Side-chain swaps in a minibinder for a bacterial biotin carrier

The target is the biotin carrier (gamma) subunit of glutaconyl-CoA decarboxylase: MKKFNITVNGNQYEVEVEEIKDSATSISKPQAQVSSAAIQPKATVAPKAEVKKPVVTSGAGSVKAPMPGTINDIKVSEGQTVKAGEVLVILEAMKMENEIMSPIDGVVKQIAVTKGAPVSSGDVLVVVQ

The starting binder has 91 residues: GKINVKVQPYDDGDKITVLMSNPKYYKDGDEKYMSFPYYDKDKNLPPKLNFEILKDDKNGKIELRLLLIMFWYKGEQRFYPVKDKIIIADQ

This is the structural model for those sequences.
Amino acid sequence: MKKFNITVNGNQYEVEVEEIKDSATSISKPQAQVSSAAIQPKATVAPKAEVKKPVVTSGAGSVKAPMPGTINDIKVSEGQTVKAGEVLVILEAMKMENEIMSPIDGVVKQIAVTKGAPVSSGDVLVVVQ
Amino acid sequence: GKINVKVQPYDDGDKITVLMSNPKYYKDGDEKYMSFPYYDKDKNLPPKLNFEILKDDKNGKIELRLLLIMFWYKGEQRFYPVKDKIIIADQ
Repeated sequence: MKKFNITVNGNQYEVEVEEIKDSATSISKPQAQVSSAAIQPKATVAPKAEVKKPVVTSGAGSVKAPMPGTINDIKVSEGQTVKAGEVLVILEAMKMENEIMSPIDGVVKQIAVTKGAPVSSGDVLVVVQ
Repeated sequence: GKINVKVQPYDDGDKITVLMSNPKYYKDGDEKYMSFPYYDKDKNLPPKLNFEILKDDKNGKIELRLLLIMFWYKGEQRFYPVKDKIIIADQ
């Protein structure tokens, strides 16, 4: 759950938004019951928490659509050097343009979409390395 | 009047205040929208807020529906769809 204080011309509003987390995809099941001796999956605590790719850890640079929509424009070309925060594509969603930006500095390795293409949440748009 | 928006994430790690002005207006049929992209040159990762304009009394109040908050969190662009938040401000 994330909160924002938004002030518009002096009037303050507290806005509470739901983080879009998979609500327990529990990948089916940890098939780890190799039932061997170690019934204690030592990794009991950690891994499941962050599906949002904390394990993806930096570097890979796959930039995915955060919501369904249509690619309105592509602002970069393959081979182009970009910086974190640089706009890669314009995704039209909810009838408004949304700039999808690079999370890292790097080079555009691949553009997986074309202008006008529909996309779904999670579709790879651009790979930056 | 101008409409100025200030965004303060209330998160345990991120107490940034960003001031936004100079909205960009959009129209779809008879629905009107505005977006506040503010450039903060000190951060170079500006937030964005998208609103539907429900009512605009140019000499009085403006009524907005907040649709989307985009914010940078720990170097990642995050999009937060908002459900039914109405904001009323004086102009």

The site has two parts. One is the target's N-terminal strands, where Phe4, Ile6, Val8, Val15 and Val17 offer hydrophobic surface and the backbone pairs with the binder's first strand. The other spans target Lys95 to Met101, plus nearby Pro66 and Met67. Nothing here was made or tested; structures and binding effects alike are computed.

Each mutant carries swaps in the binder and is compared with the baseline, the best design so far.

Are Leu49Glu, Leu67Ile, Tyr73Met and Phe79Leu likely to hurt the interaction? Yes, the predicted loss is large. The mutant has no reliable pose. In the baseline, Leu49 rests on target Ile6, and Phe79 on target Pro66, Met67 and Ile100. A charge at the first spot and a smaller side chain at the second could each be costly.

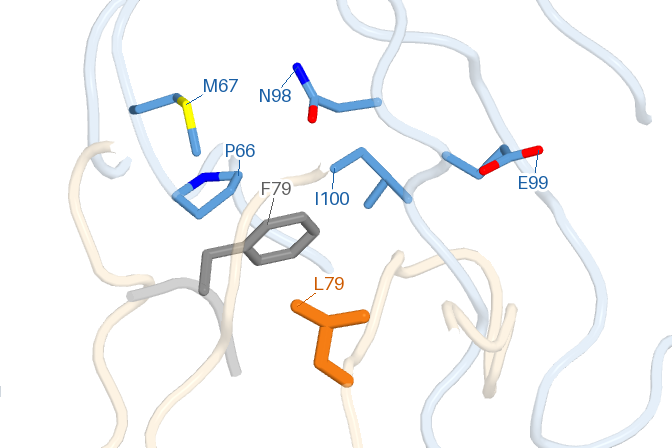
Phe79Leu overlaid on the earlier pose near target Pro66, Met67 and Ile100, with the old side chain gray, the new one orange and target residues blue. Here and below, any dashes link polar atoms that lie close in one sampled model; the text counts only contacts that most of the models share.

Do Gln8Glu, Lys48Arg, Trp72Tyr and Lys85Val favor binding or disfavor it? They are predicted to disfavor it. With the pose uncertain, only the old contacts offer clues: Lys48 forms a salt bridge with target Glu99, Trp72 covers target Gly85 and Met101, and Lys85 lies along target Tyr13 and Val15. No single swap can be blamed.

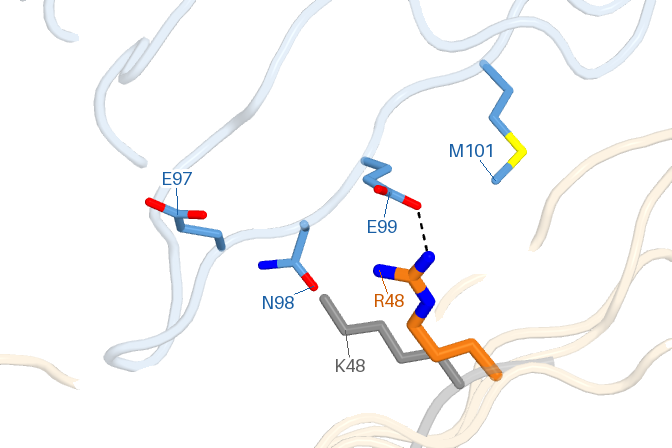
Lys48Arg beside target Glu97, Asn98 and Glu99.

Do Lys6Ser, Val7His, Tyr80Leu and Ala89Thr make a stronger binder or a weaker one? A weaker one, by prediction. The model cannot place it with confidence. Tyr80 spans target Lys2, Phe4, Val17 and Glu19, which leucine may be too small to cover, though the other swaps also alter residues at the target's N-terminal strand.

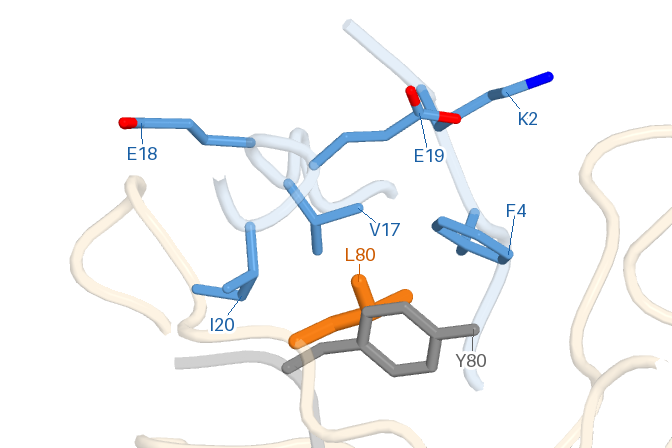
Tyr80Leu among target Lys2, Phe4, Val17 and Glu19.

How does Asn4His rate as a change to binding? Neutral, the prediction suggests. Both residues hydrogen-bond to target Asn9 through their backbone, which probably explains the tolerance. The swap is not kept.

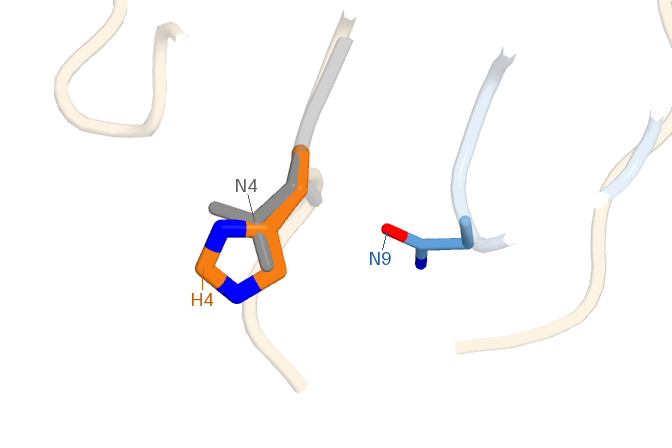
Asn4His next to target Asn9.

Is the mutant with Lys2Gln, Gln8Asn, Phe79Tyr and Tyr80Trp a stronger binder? No, it is modeled as weaker. No dependable pose emerges. Binder positions 2 and 8 bond through their backbone, so suspicion falls more on the rings: one adds a hydroxyl near target Pro66 and Ile100, the other adds bulk near target Phe4.

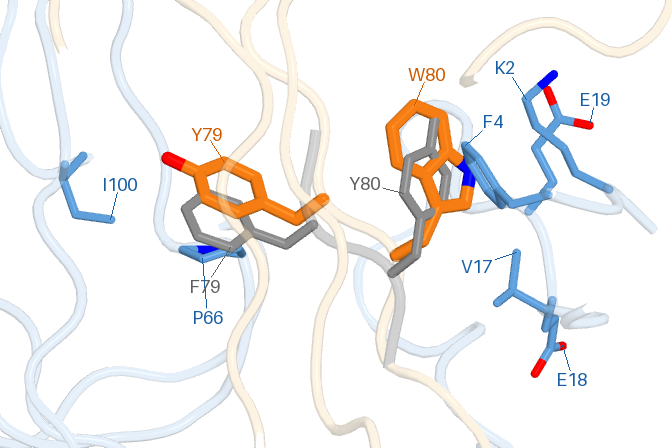
Phe79Tyr and Tyr80Trp near target Phe4, Val17, Pro66 and Ile100.

Are Asn4Thr, Phe71Asp, Phe79Trp and Pro81Gln positive, negative or null for affinity? Positive, as computed. Thr4 retains the backbone bonds to target Asn9. Asp71 trades contact with target Phe4 for a salt bridge to target Lys2. Trp79 keeps phenylalanine's partners, adds target Ile20, Asn98 and Glu99, and pairs its backbone with Ile20. Gln81, which has the backbone NH that proline lacks, pairs with target Glu18. The credit cannot be divided, and all four swaps enter the baseline.

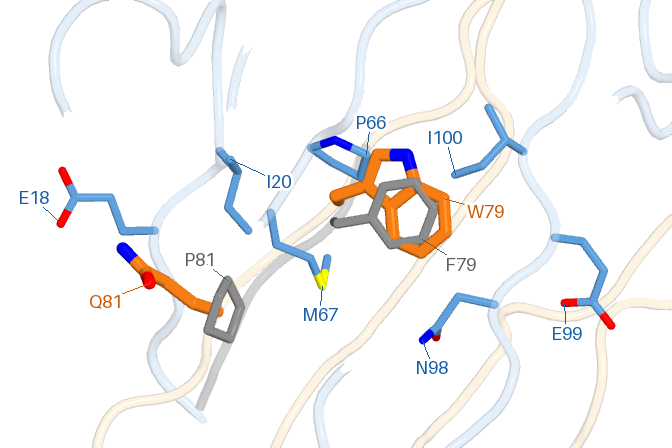
Phe79Trp and Pro81Gln with target Glu18, Ile20, Pro66, Met67 and Ile100.

Would Gln8Ser, Tyr26Phe, Tyr33Ala and Ile69Phe be expected to hurt the interaction? Yes, badly. Ser8, Phe26 and Phe69 keep their predecessors' partners, but Ala33 no longer reaches target Lys95 and Met96. Binder Lys24 and Asp28 also lose their salt bridges to target Glu97 and Lys95. Removing the ring at 33 may loosen this whole patch.

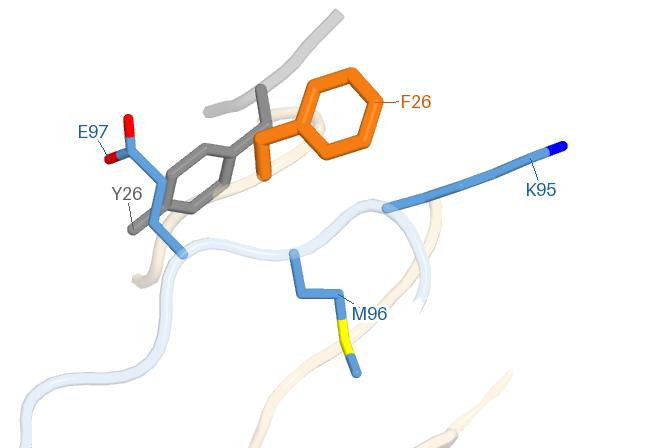
Tyr26Phe, with the old binder overlaid on the new pose, beside target Lys95, Met96 and Glu97.

Does Lys48Tyr favor binding or disfavor it? The prediction says it disfavors it. Tyrosine still hydrogen-bonds to the target backbone but cannot replace lysine's salt bridge with target Glu99. Binder Lys24 shifts from target Glu97 to Glu99, and binder Asp28 lets go of target Lys95. This acidic spot seems to suit a positive charge.

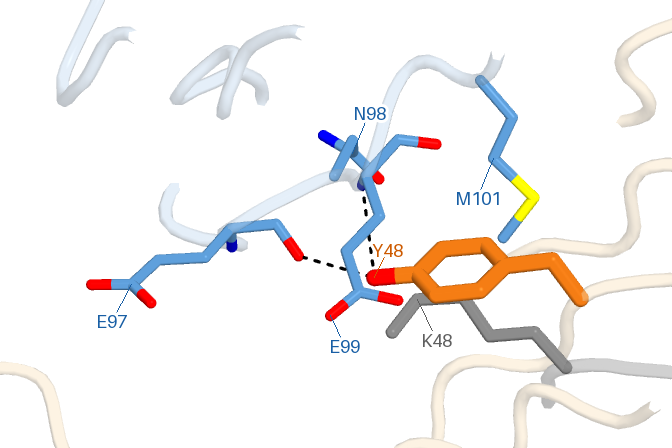
Lys48Tyr beside target Glu97, Asn98 and Glu99.

Which describes the mutant with Glu31Thr, Tyr33His, Trp72Phe and Tyr80Phe, stronger or weaker? Weaker, in the model. Position 31 has no stable contact either way, but each ring swap gives something up. His33 loses target Lys95, Phe72 loses target Gly85, and Phe80 lacks the hydroxyl for a hydrogen bond to target Lys2. These losses may add up.

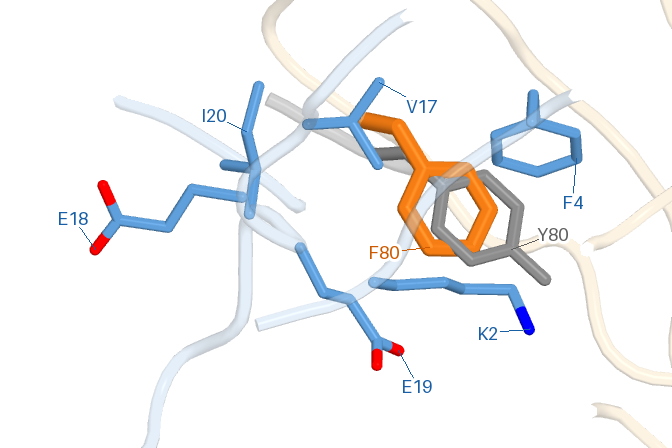
Tyr80Phe among target Lys2, Phe4, Val17 and Glu19.

How should Val5Leu be rated for binding? Most likely neutral, as computed. Leucine sits on target Val8 just as valine does. Binder Lys2 and Thr4 lose their backbone bonds to target Asn9, apparently at little cost. Val5 stays.

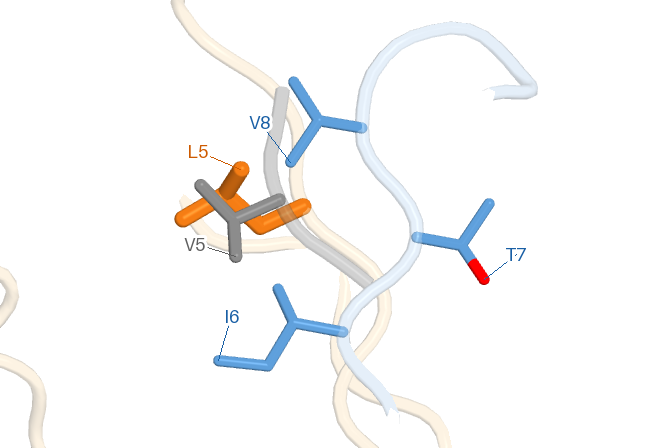
Val5Leu near target Ile6, Thr7 and Val8.

Do Asp28Ala, Met34Ile, Asp71Glu and Ile88Arg give a stronger binder? No, a far weaker one is predicted. Its pose is unresolved. Alanine cannot keep Asp28's salt bridge to target Lys95, glutamate lengthens the partner of target Lys2, and arginine adds charge where Ile88's backbone bonds to target Asn11 and Tyr13. Any of these might contribute.

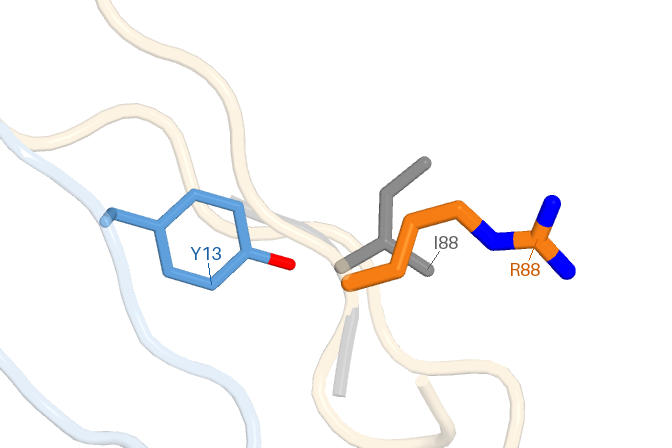
Ile88Arg overlaid on the earlier pose beside target Tyr13.

Are Glu31Lys, Tyr38Leu, Glu76Gln and Arg78Tyr positive, negative or null for affinity? Null, by prediction. Lys31 makes no lasting contact, and Leu38 still meets target Met101. The other two swaps remove like-charge pairings, Glu76 with target Glu19 and Arg78 with target Lys2. However, binder Asp71 and Tyr80 lose their bonds to that lysine, perhaps canceling the benefit. The baseline stands.

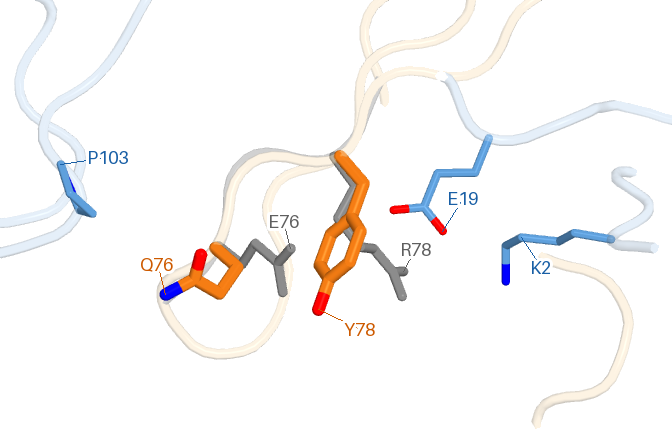
Glu76Gln and Arg78Tyr near target Lys2, Glu19 and Pro103.

Are Lys6Arg, Pro9Ile, Tyr33Arg and Tyr38Asn likely to hurt the interaction? Yes, severely, according to the model. There is no trustworthy pose. The old residues touch target Thr7, Phe4, Lys95 with Met96, and Met101, respectively. Arginine at 33 could clash in charge with Lys95, but that is a guess.

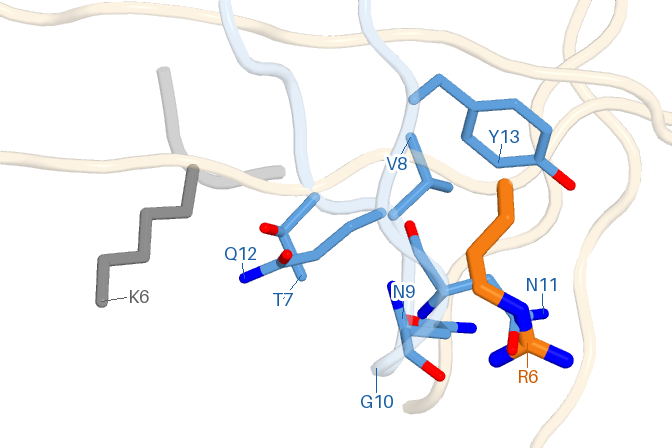
Lys6Arg overlaid on the earlier pose along target Thr7 to Tyr13.

Does Pro9Tyr favor binding or disfavor it? It is predicted to favor it greatly. Proline touches only target Phe4, while tyrosine lies against both Phe4 and target Lys2. A broad ring can cover an aromatic neighbor and a lysine's hydrocarbon stem, and removing proline may also suit the strand. A few contacts elsewhere lapse, including binder Tyr10 with target Lys3. This mutant becomes the baseline.

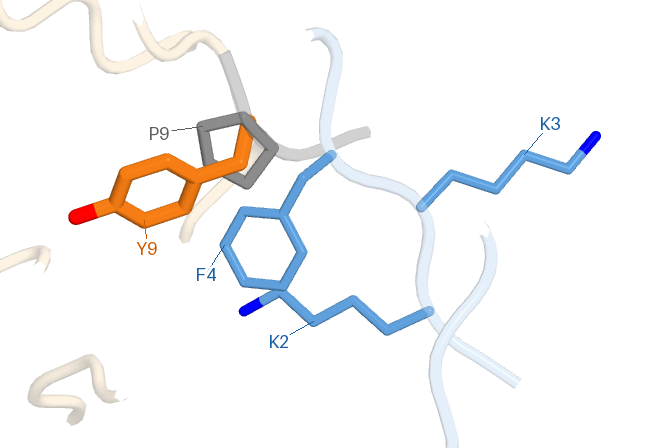
Pro9Tyr beside target Lys2, Lys3 and Phe4.

Is the Asp71Leu mutant a stronger binder or a weaker one? A weaker one, as computed. Leucine reaches target Phe4 but gives up the salt bridge to target Lys2, and binder Tyr9 loses touch with that lysine too. Charge pairing appears more useful here than extra hydrophobic contact.

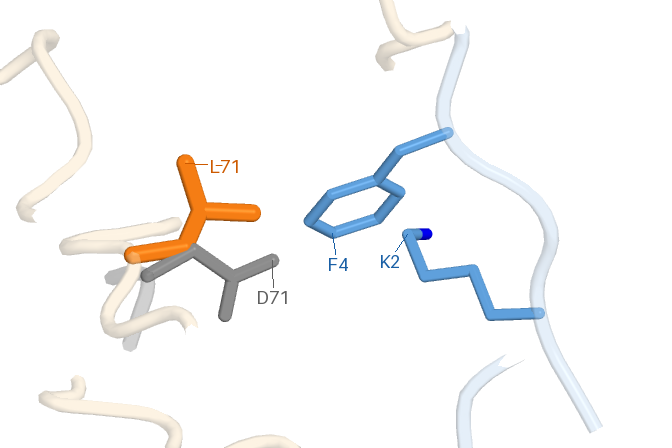
Asp71Leu near target Lys2 and Phe4.

How does Pro46Lys rate as a change to binding? Harmful, the prediction suggests. Neither residue in this loop holds a steady contact with the target, and binder Glu31 even gains a salt bridge to target Lys95. The contacts do not explain the loss.

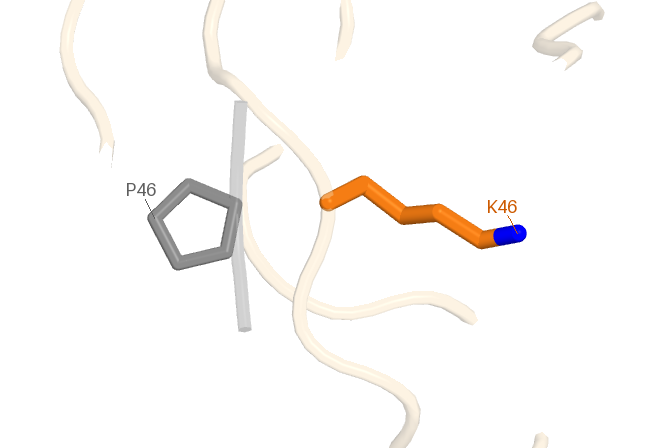
Pro46Lys, with no target residue close enough to draw.

The best design carries Asn4Thr, Pro9Tyr, Phe71Asp, Phe79Trp and Pro81Gln, and is predicted to bind far better than the start: GKITVKVQYYDDGDKITVLMSNPKYYKDGDEKYMSFPYYDKDKNLPPKLNFEILKDDKNGKIELRLLLIMDWYKGEQRWYQVKDKIIIADQ

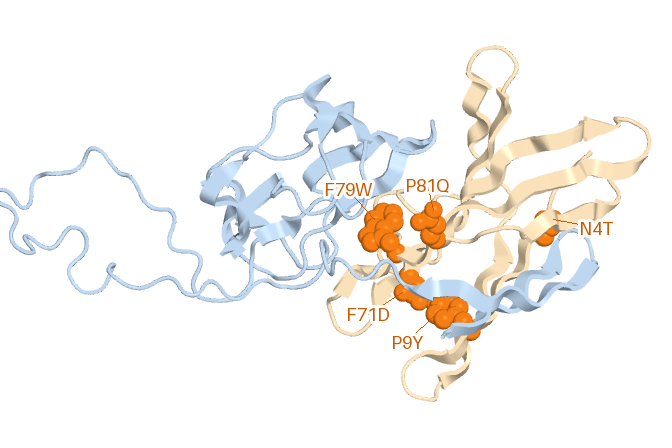
The final complex, with the target pale blue, the binder pale orange and the changed side chains as orange spheres.

The predictions favor a binder that pairs its backbone with the target's N-terminal strands and covers their exposed side chains. Around target Lys2 and Phe4, they favor tyrosine at binder position 9 and aspartate over leucine at 71, both shown by single swaps. Tyr80, Trp79 and a non-proline residue at 81 extend the modeled interface to target Glu18 and Ile20, though their evidence comes only from combined swaps.

Along target Lys95 to Met101, the predictions favor lysine over tyrosine at binder position 48, facing target Glu99. Less directly, they support keeping binder Lys24 and Asp28 as charge partners, and the large rings of Tyr33 and Trp72. Binder positions 4 and 5 tolerate the modest changes tried. Avoid shrinking the interface rings or removing the charges at 48 and 71, and do not assume that a residue away from the target, such as binder Pro46, is free to change.